The target was peptidase M15 from Actinomycetes, possibly a single domain of the protein, with the sequence: MAGDQFLNATLEVKRKFIRRKAGEMGLTVTSEYRNDPNSFHGKNRAIDVAGAPAAMARFFRAFEPLAREKKGVRELFYDPVGAWDNFQRIPPVGGHSDHVHIAFDPPPTSS

The starting binder was a nanobody (VHH) of 112 residues: EVQLVESGGGLVQAGGSLRLSCVASGIDISDNVLAWYRQPPGNERDWVATIDVFWIAYADSVKGRFTVSRDNAKNTLYLQMNSLEPEDTATYYCWDVTVDIWGQGTLVTVSS

Predicted structure:
């Protein structure tokens, strides 16, 4: 899915694409929704995936352009490889050595 | 032709130190994301440390005891391990995350 296609996709399409990419890489979805309204998981806008370190790194790298280029990935965390928050590269945030966290935006509205 | 080769593993007493090396050939690692992992006997690989151009990060279990560094002139990644504990016993692997190449590992055994 090209960057603009992801950016403009509905949340459900983004979730399906993320789950499909995770499955293609041999990763298991370990978390999606949580009853925590102050988190992206509580807003059903985040997915955690886990598996072999190389597969988690490939997943992180596959989504990294969408975080870097402001194409709908709001957070992307995997402590061994890096972190993106609000489209900026930041130091690893901790607590993400055994899974990759990805949070994503709804499609932008017209201005 | 692209290889990462770890060395420096061995047997050491608890409280001791070791320095691991990971020499790259066929690739320039200067701008790459480089990591150390370890695999304790009978367990999965665990992340140890990562060095990037702009940041360094460590697993909580090794913070303050281990230091990752690189020598770009020698195309080599290092792991200085101090205050070693028996739970540090593992095969240590280097990984060039940028190009997805692993070394074959070097065994570290920490005796009590």
């Amino acid at each position: 899915m090209a960057g603009d296609q992801f950016l403009n996709a509905t949340l459900e399409v983004k979730r399906k694409f993320i789950r499909r990419k995770a499955g293609e890489m041999g990763l298991t979805v370990t978390s999606e929704y949580r009853n925590d309204p102050n988190s992206f998981h509580g807003k059903n806008r985040a997915i955690d995936v886990a598996g072999a370190p190389a597969a988690m790194a490939r997943f992180f790298r596959a989504f990294e352009p969408l975080a870097r280029e402001k194409k709908g990935v709001r957070e992307l965390f995997y402590d061994p490889v890096g972190a993106w928050d609000n489209f900026q590269r930041i130091p690893p945030v901790g607590g993400h050595s055994d899974h990759v966290h990805i949070a994503f935006d709804p499609p932008p509205t017209s201005s | 032709e692209v290889q990462l080769v770890e060395s420096g593993g061995g047997l050491v007493q608890a409280g001791g130190s070791l320095r691991l090396s990971c020499v790259a050939s066929g690739i320039d690692i200067s701008d790459n994301v480089l990591a150390w992992y370890r695999q304790p006997p009978g367990n999965e690989r665990d992340w140890v440390a990562t060095i990037d151009v702009f940041w360094i990060a460590y697993a909580d279990s090794v913070k303050g005891r281990f230091t990752v560094s690189r020598d770009n002139a020698k195309n080599t990644l290092y792991l200085q391990m101090n205050s070693l504990e028996p739970e540090d016993t593992a095969t240590y692997y280097c990984w060039d995350v940028t190009v997805d190449i692993w070394g074959q590992g070097t065994l570290v055994t920490v005796s009590s």

The site on the target comprised a helical part (Pro53, Ala54, Ala57, Arg58 and Arg61), strand residues (Tyr78, Val81 and Gly82) and loop residues (Asp79, Pro80, Arg89, Pro92 and Ser97). It thus mixed small nonpolar side chains with several arginines. All structures and effects reported here were predicted by a structural model and, though plausible, have not been verified by experiment.

Residues are numbered sequentially along each chain, without an antibody numbering scheme. All mutations were in the binder, and each design was built on and compared with the best one so far, called the template. The first template, the starting nanobody, could not be placed on the target with confidence, so its residues had no assignable contacts.

The first design introduced aromatic side chains in the CDR2 and CDR3 loops through Asp52Tyr + Phe54Tyr + Ala57Phe + Asp100Tyr. It scored below the template. Its placement was also uncertain, and no one mutation could be blamed.

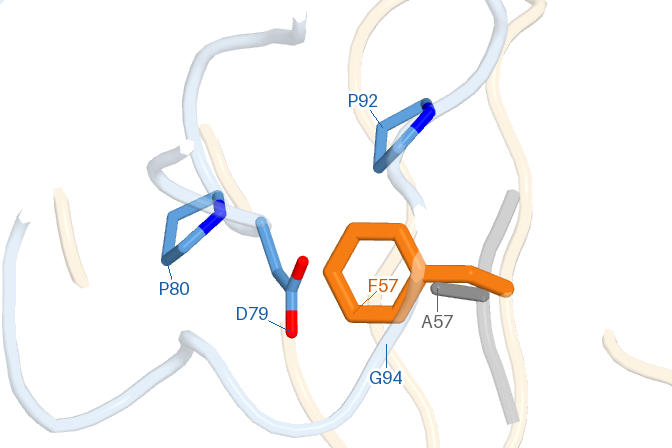
Ala57Phe is shown with the old side chain in gray, the new one in orange, and target Asp79, Pro80, Pro92 and Gly94 in blue. The close-ups each come from a single predicted structure, whose polar contacts are dashed; some don't hold up in repeat predictions, and the text doesn't count them.

Val97Leu lengthened a nonpolar CDR3 side chain by one carbon. The mutation was predicted to impair binding, and no reliable contacts emerged to explain why.

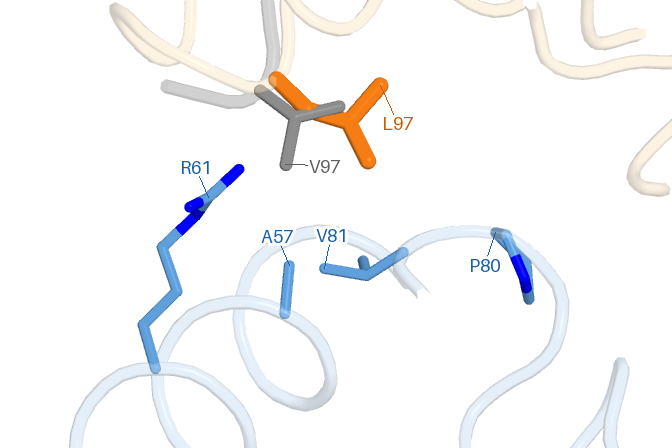
Val97Leu is shown with target Ala57, Arg61, Pro80 and Val81.

Asp52Arg reversed a charge in CDR2, and the design scored below the template. An added positive charge might suit an arginine-bearing site poorly, but without a dependable complex this remained conjecture.

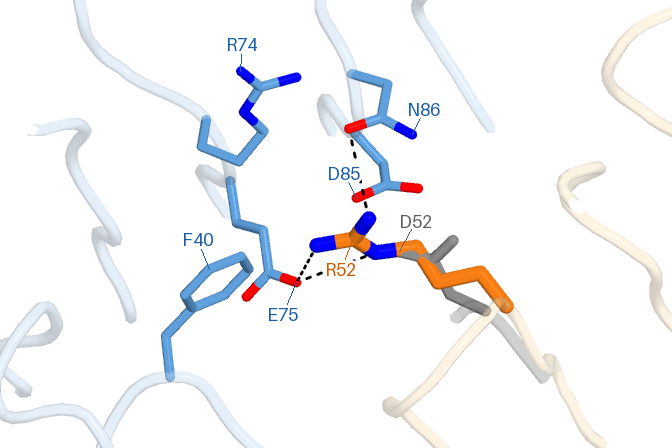
Asp52Arg is drawn with target Phe40, Arg74, Glu75, Asp85 and Asn86.

Thr50Ser + Asp52Ser + Phe54His + Asp100Glu put smaller polar residues in CDR2 and a longer acid in CDR3. Together they were predicted to impair binding. The interface stayed undefined, leaving the cause open.

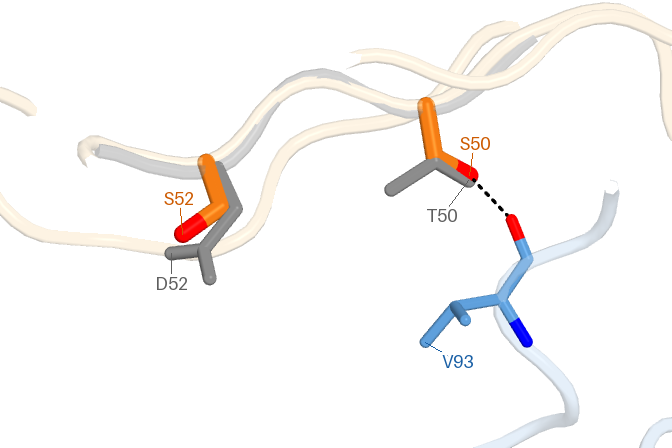
Thr50Ser and Asp52Ser appear with target Val93.

Ala57Asp + Val97Ile added an acid to CDR2 and enlarged a branched side chain in CDR3. This pair scored below the template, again without a trustworthy orientation on the target.

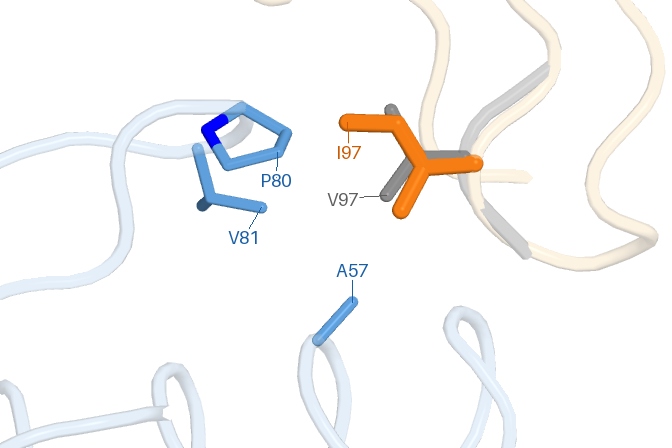
Val97Ile is shown with target Ala57, Pro80 and Val81.

Asp52Tyr was then made alone, exchanging the CDR2 carboxylate for a neutral ring. It was predicted to impair binding. No contacts could be assigned, although two unfavorable single replacements now suggested that the aspartate was useful.

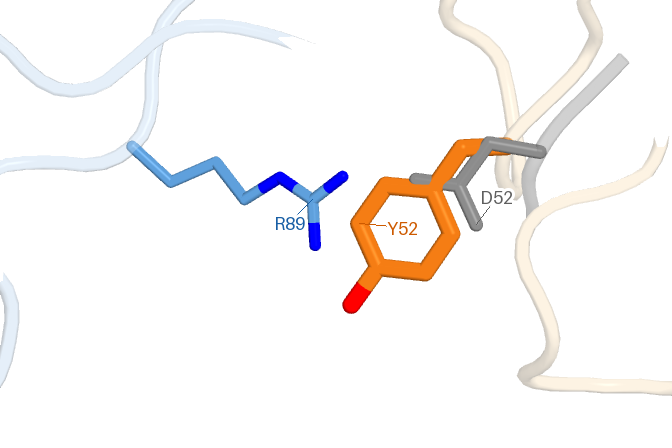
Asp52Tyr is drawn with target Arg89.

Thr50His replaced a small hydroxyl-bearing CDR2 residue with a bulkier imidazole. The design scored below the template, for reasons its uncertain placement could not reveal, and the starting sequence was retained.

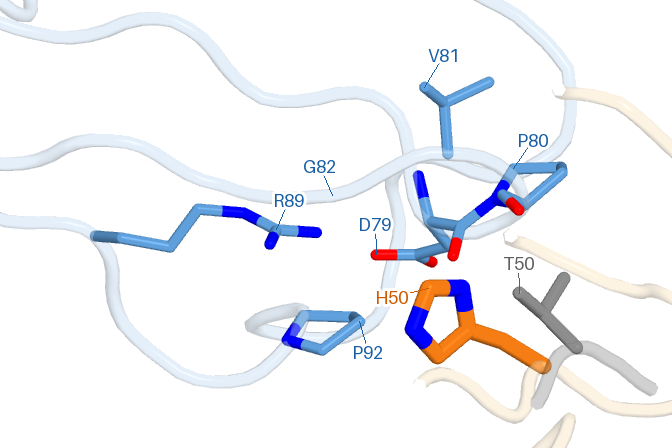
Thr50His appears with target Asp79, Pro80, Val81, Gly82, Arg89 and Pro92.

Asp28Thr + Val33Leu removed a charge from CDR1 and extended one of its aliphatic side chains. The pair was predicted to improve binding greatly, and the nanobody now took up a well-defined position. Binder Leu33 packed against target Val81, whereas Thr28 made no persistent contact. Elsewhere, binder Thr50 lay against target Pro80 and hydrogen-bonded to its backbone, and binder Trp95 covered target Pro53, Ala54 and Ala57. The longer reach of leucine may have helped to seat this nonpolar surface, but neither mutation was tested alone. Both were carried into the new template.

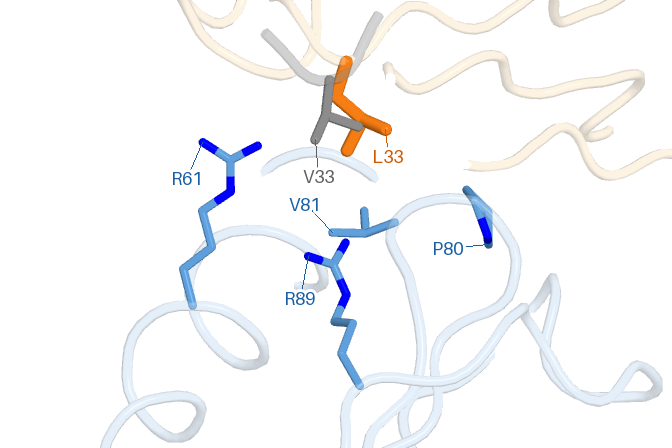
Val33Leu is shown with target Arg61, Pro80, Val81 and Arg89.

Leu33Gln put a polar amide in place of the leucine resting on target Val81. The design scored about level with the template, which was kept. Gln33 still packed against Val81 and added hydrogen bonds to its backbone and to target Arg61, while binder Phe54 came to lie against target Arg89. The new bonds may only have repaid the cost of stripping water from the amide, a common reason why extra polar contacts bring no net gain.

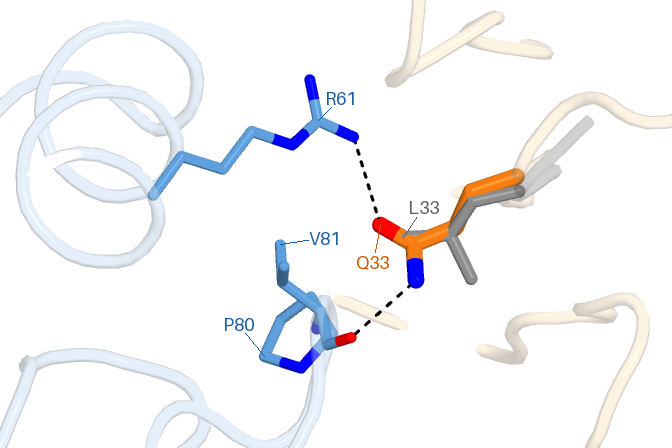
Leu33Gln is drawn with target Arg61, Pro80 and Val81.

Leu33Phe + Thr50Asn + Trp95Tyr + Thr98Asp altered the residues that met target Val81, Pro80 and the helical patch around Ala54, respectively, along with a threonine that grazed target Arg61. The result scored far below the template and could no longer be placed reliably. Disturbing several packing contacts at once was a likely cause, though the share of each mutation was unknown.

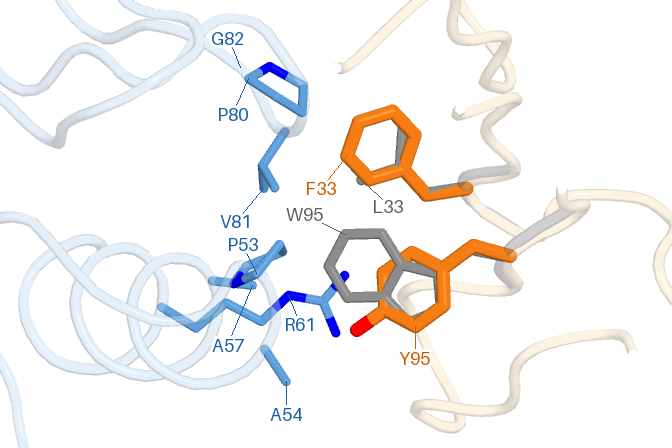
Leu33Phe and Trp95Tyr appear with target Pro53, Ala54, Ala57, Arg61, Pro80, Val81 and Gly82.

Trp95Gln + Asp100Trp removed the indole lying over target Pro53, Ala54 and Ala57 and installed one where an aspartate had brushed Ala54. This was predicted to impair binding severely, and no defined interface remained. A broad ring is well suited to covering such small side chains, so its loss may have mattered, but so may the loss of the acid.

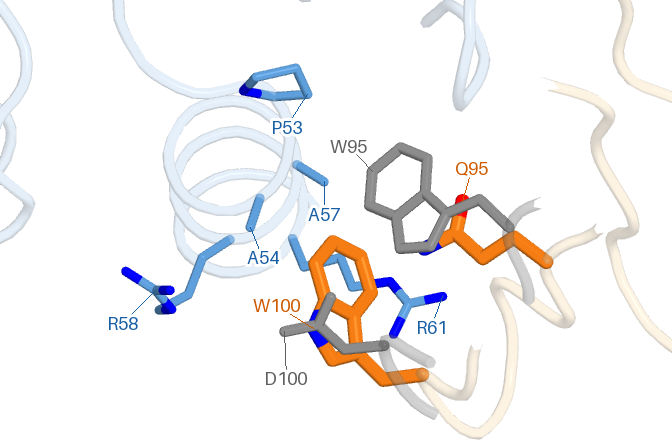
Trp95Gln and Asp100Trp are shown with target Pro53, Ala54, Ala57, Arg58 and Arg61.

Leu33Phe by itself made the residue on target Val81 aromatic. The design scored far below the template, and this single change was enough to leave the complex poorly defined. Since leucine and glutamine had both been accommodated, the size and rigidity of the ring were the probable obstacle.

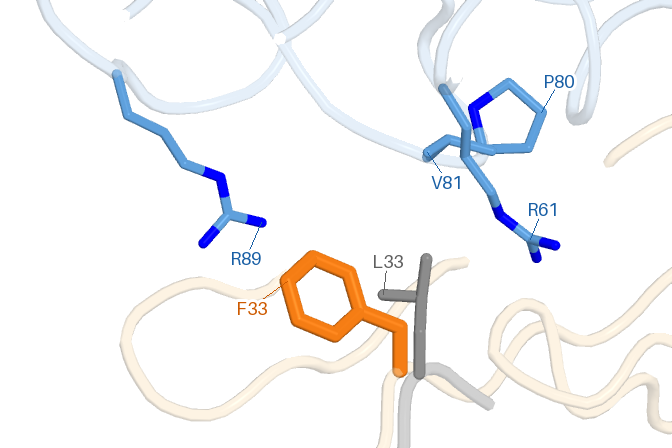
Leu33Phe is drawn with target Arg61, Pro80, Val81 and Arg89.

Val97Glu introduced an acid where valine had made only glancing contact with target Ala57, Arg61 and Val81. It was predicted to improve binding and became part of the template. Glu97 packed against target Ala57 and formed a salt bridge with Arg61, although binder Trp95 lost its packing on target Pro53. The charge pairing probably outweighed that loss, with the methylene groups of glutamate supplying some nonpolar contact as well.

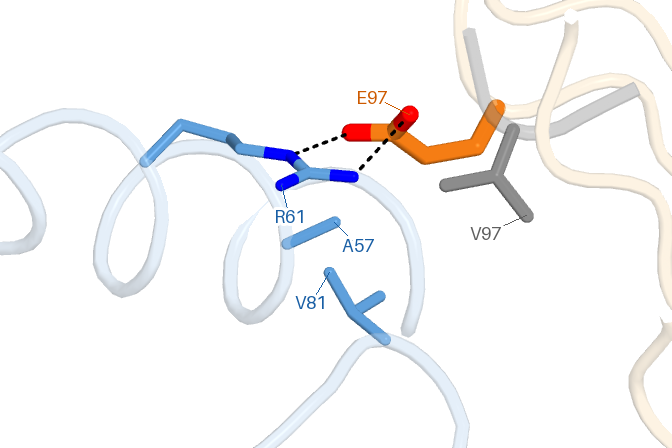
Val97Glu appears with target Ala57, Arg61 and Val81.

Leu33Tyr + Asp100Tyr replaced the leucine on target Val81 and an aspartate that now lightly touched target Ala54 and Arg58. The design scored far below the template and had no dependable placement. This agreed with a poor fit for rings at position 33, although removal of the aspartate could also have contributed.

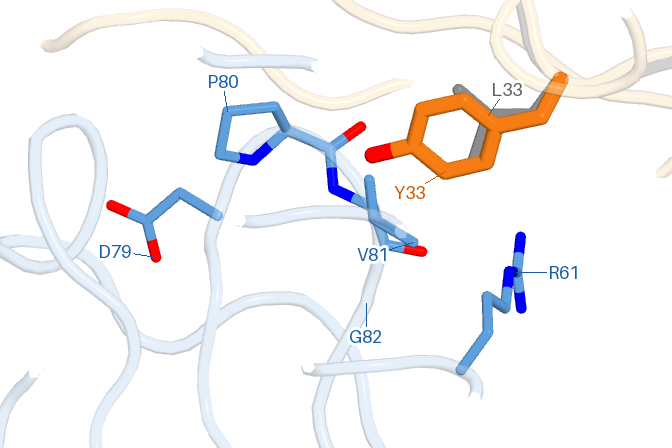
Leu33Tyr is shown with target Arg61, Asp79, Pro80, Val81 and Gly82.

Asp100Lys reversed the charge of that same aspartate at the edge of target Ala54 and Arg58. It was predicted to impair binding sharply, even though the complex remained defined. Lys100 only skimmed target Arg61, and binder Glu97 gained packing against target Val81. Repulsion from the helical arginines, replacing attraction, was the likely cause, since charges can interact even with little direct contact.

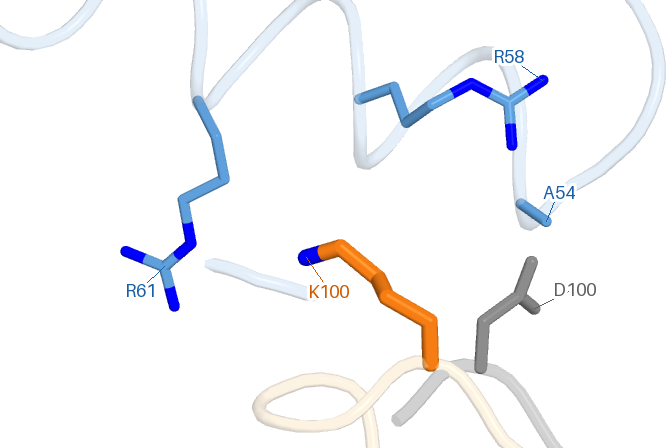
Asp100Lys is drawn with target Ala54, Arg58 and Arg61.

Thr50Ile changed the residue that both packed on target Pro80 and hydrogen-bonded to its backbone. The design scored far below the template, and its orientation became uncertain. Isoleucine keeps the branching of threonine but carries an ethyl group in place of the hydroxyl, so it probably sacrificed the hydrogen bond, crowded the proline, or both.

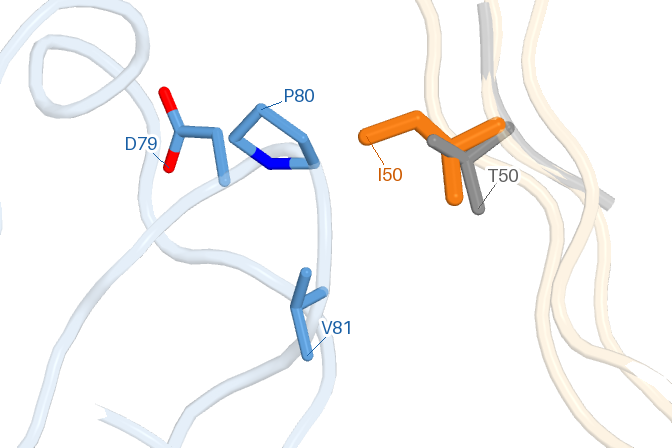
Thr50Ile appears with target Asp79, Pro80 and Val81.

Asn32Glu + Phe54Glu + Glu97Val + Thr98Asp placed acids at three positions without persistent target contacts, and returned to valine the glutamate that had engaged target Ala57 and Arg61. The combination scored above the template and replaced it. Binder Asp98 took over the salt bridge to Arg61, Glu54 formed one with target Arg89, and Trp95 regained target Pro53. Val97 only brushed target Ala57 and Val81, and Glu32 found no stable partner. Adding a bridge to Arg89 while keeping Arg61 paired plausibly explained the gain, but the contributions were not separated.

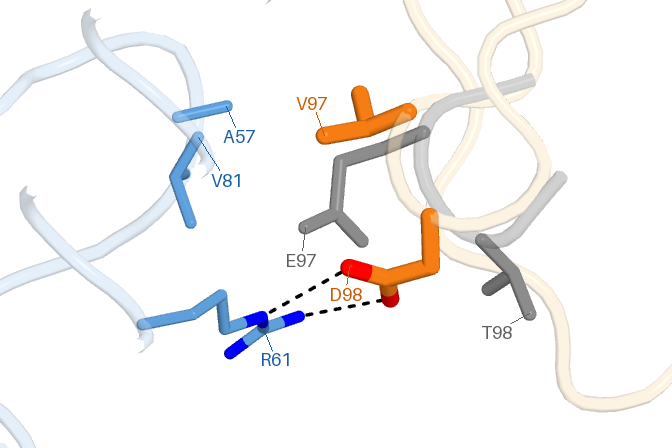
Glu97Val and Thr98Asp are shown with target Ala57, Arg61 and Val81.

This last design was the best overall, scoring far above the starting nanobody and giving a confidently modelled interface. It carried Asp28Thr + Asn32Glu + Val33Leu + Phe54Glu + Thr98Asp, in the sequence: EVQLVESGGGLVQAGGSLRLSCVASGITISDELLAWYRQPPGNERDWVATIDVEWIAYADSVKGRFTVSRDNAKNTLYLQMNSLEPEDTATYYCWDVDVDIWGQGTLVTVSS

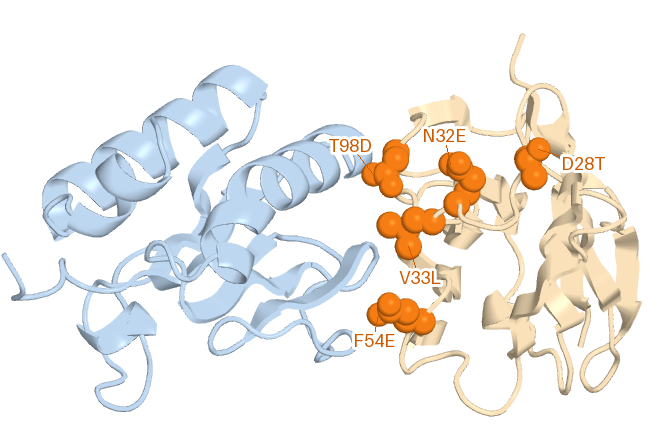
The whole final complex is shown with the target in pale blue, the binder in pale orange and the side chains that differ from the start as orange spheres.

Taken together, the predictions favored a binder that covered the small nonpolar residues of this target and offered acids to its arginines. The packing called for a medium-sized, flexible side chain at position 33, leucine or glutamine, against target Val81, and a small hydrogen-bonding threonine at position 50 against target Pro80. Binder Trp95 covered the helical patch of Pro53, Ala54 and Ala57. Other residues kept from the start completed the surface: Tyr37 on target Pro53 and Pro80, Trp47 on target Asp79, Pro80 and Ser97, Trp55 on target Val81, Gly82 and Pro92, binder Ala57 on target Pro92, and Trp102 on target Pro53.

The favored charge pattern paired binder Asp52 and Glu54 with target Arg89, Asp100 with target Arg58, and either Glu97 or Asp98 with target Arg61. Single mutations argued against phenylalanine at position 33, bulkier residues at 50 and lysine at 100, and, less securely because no complex was defined, against arginine or tyrosine at 52 and leucine at 97. Tyrosine at 33 and replacements of Trp95 were seen only alongside other mutations, but every design containing them was predicted to bind far less well than its template.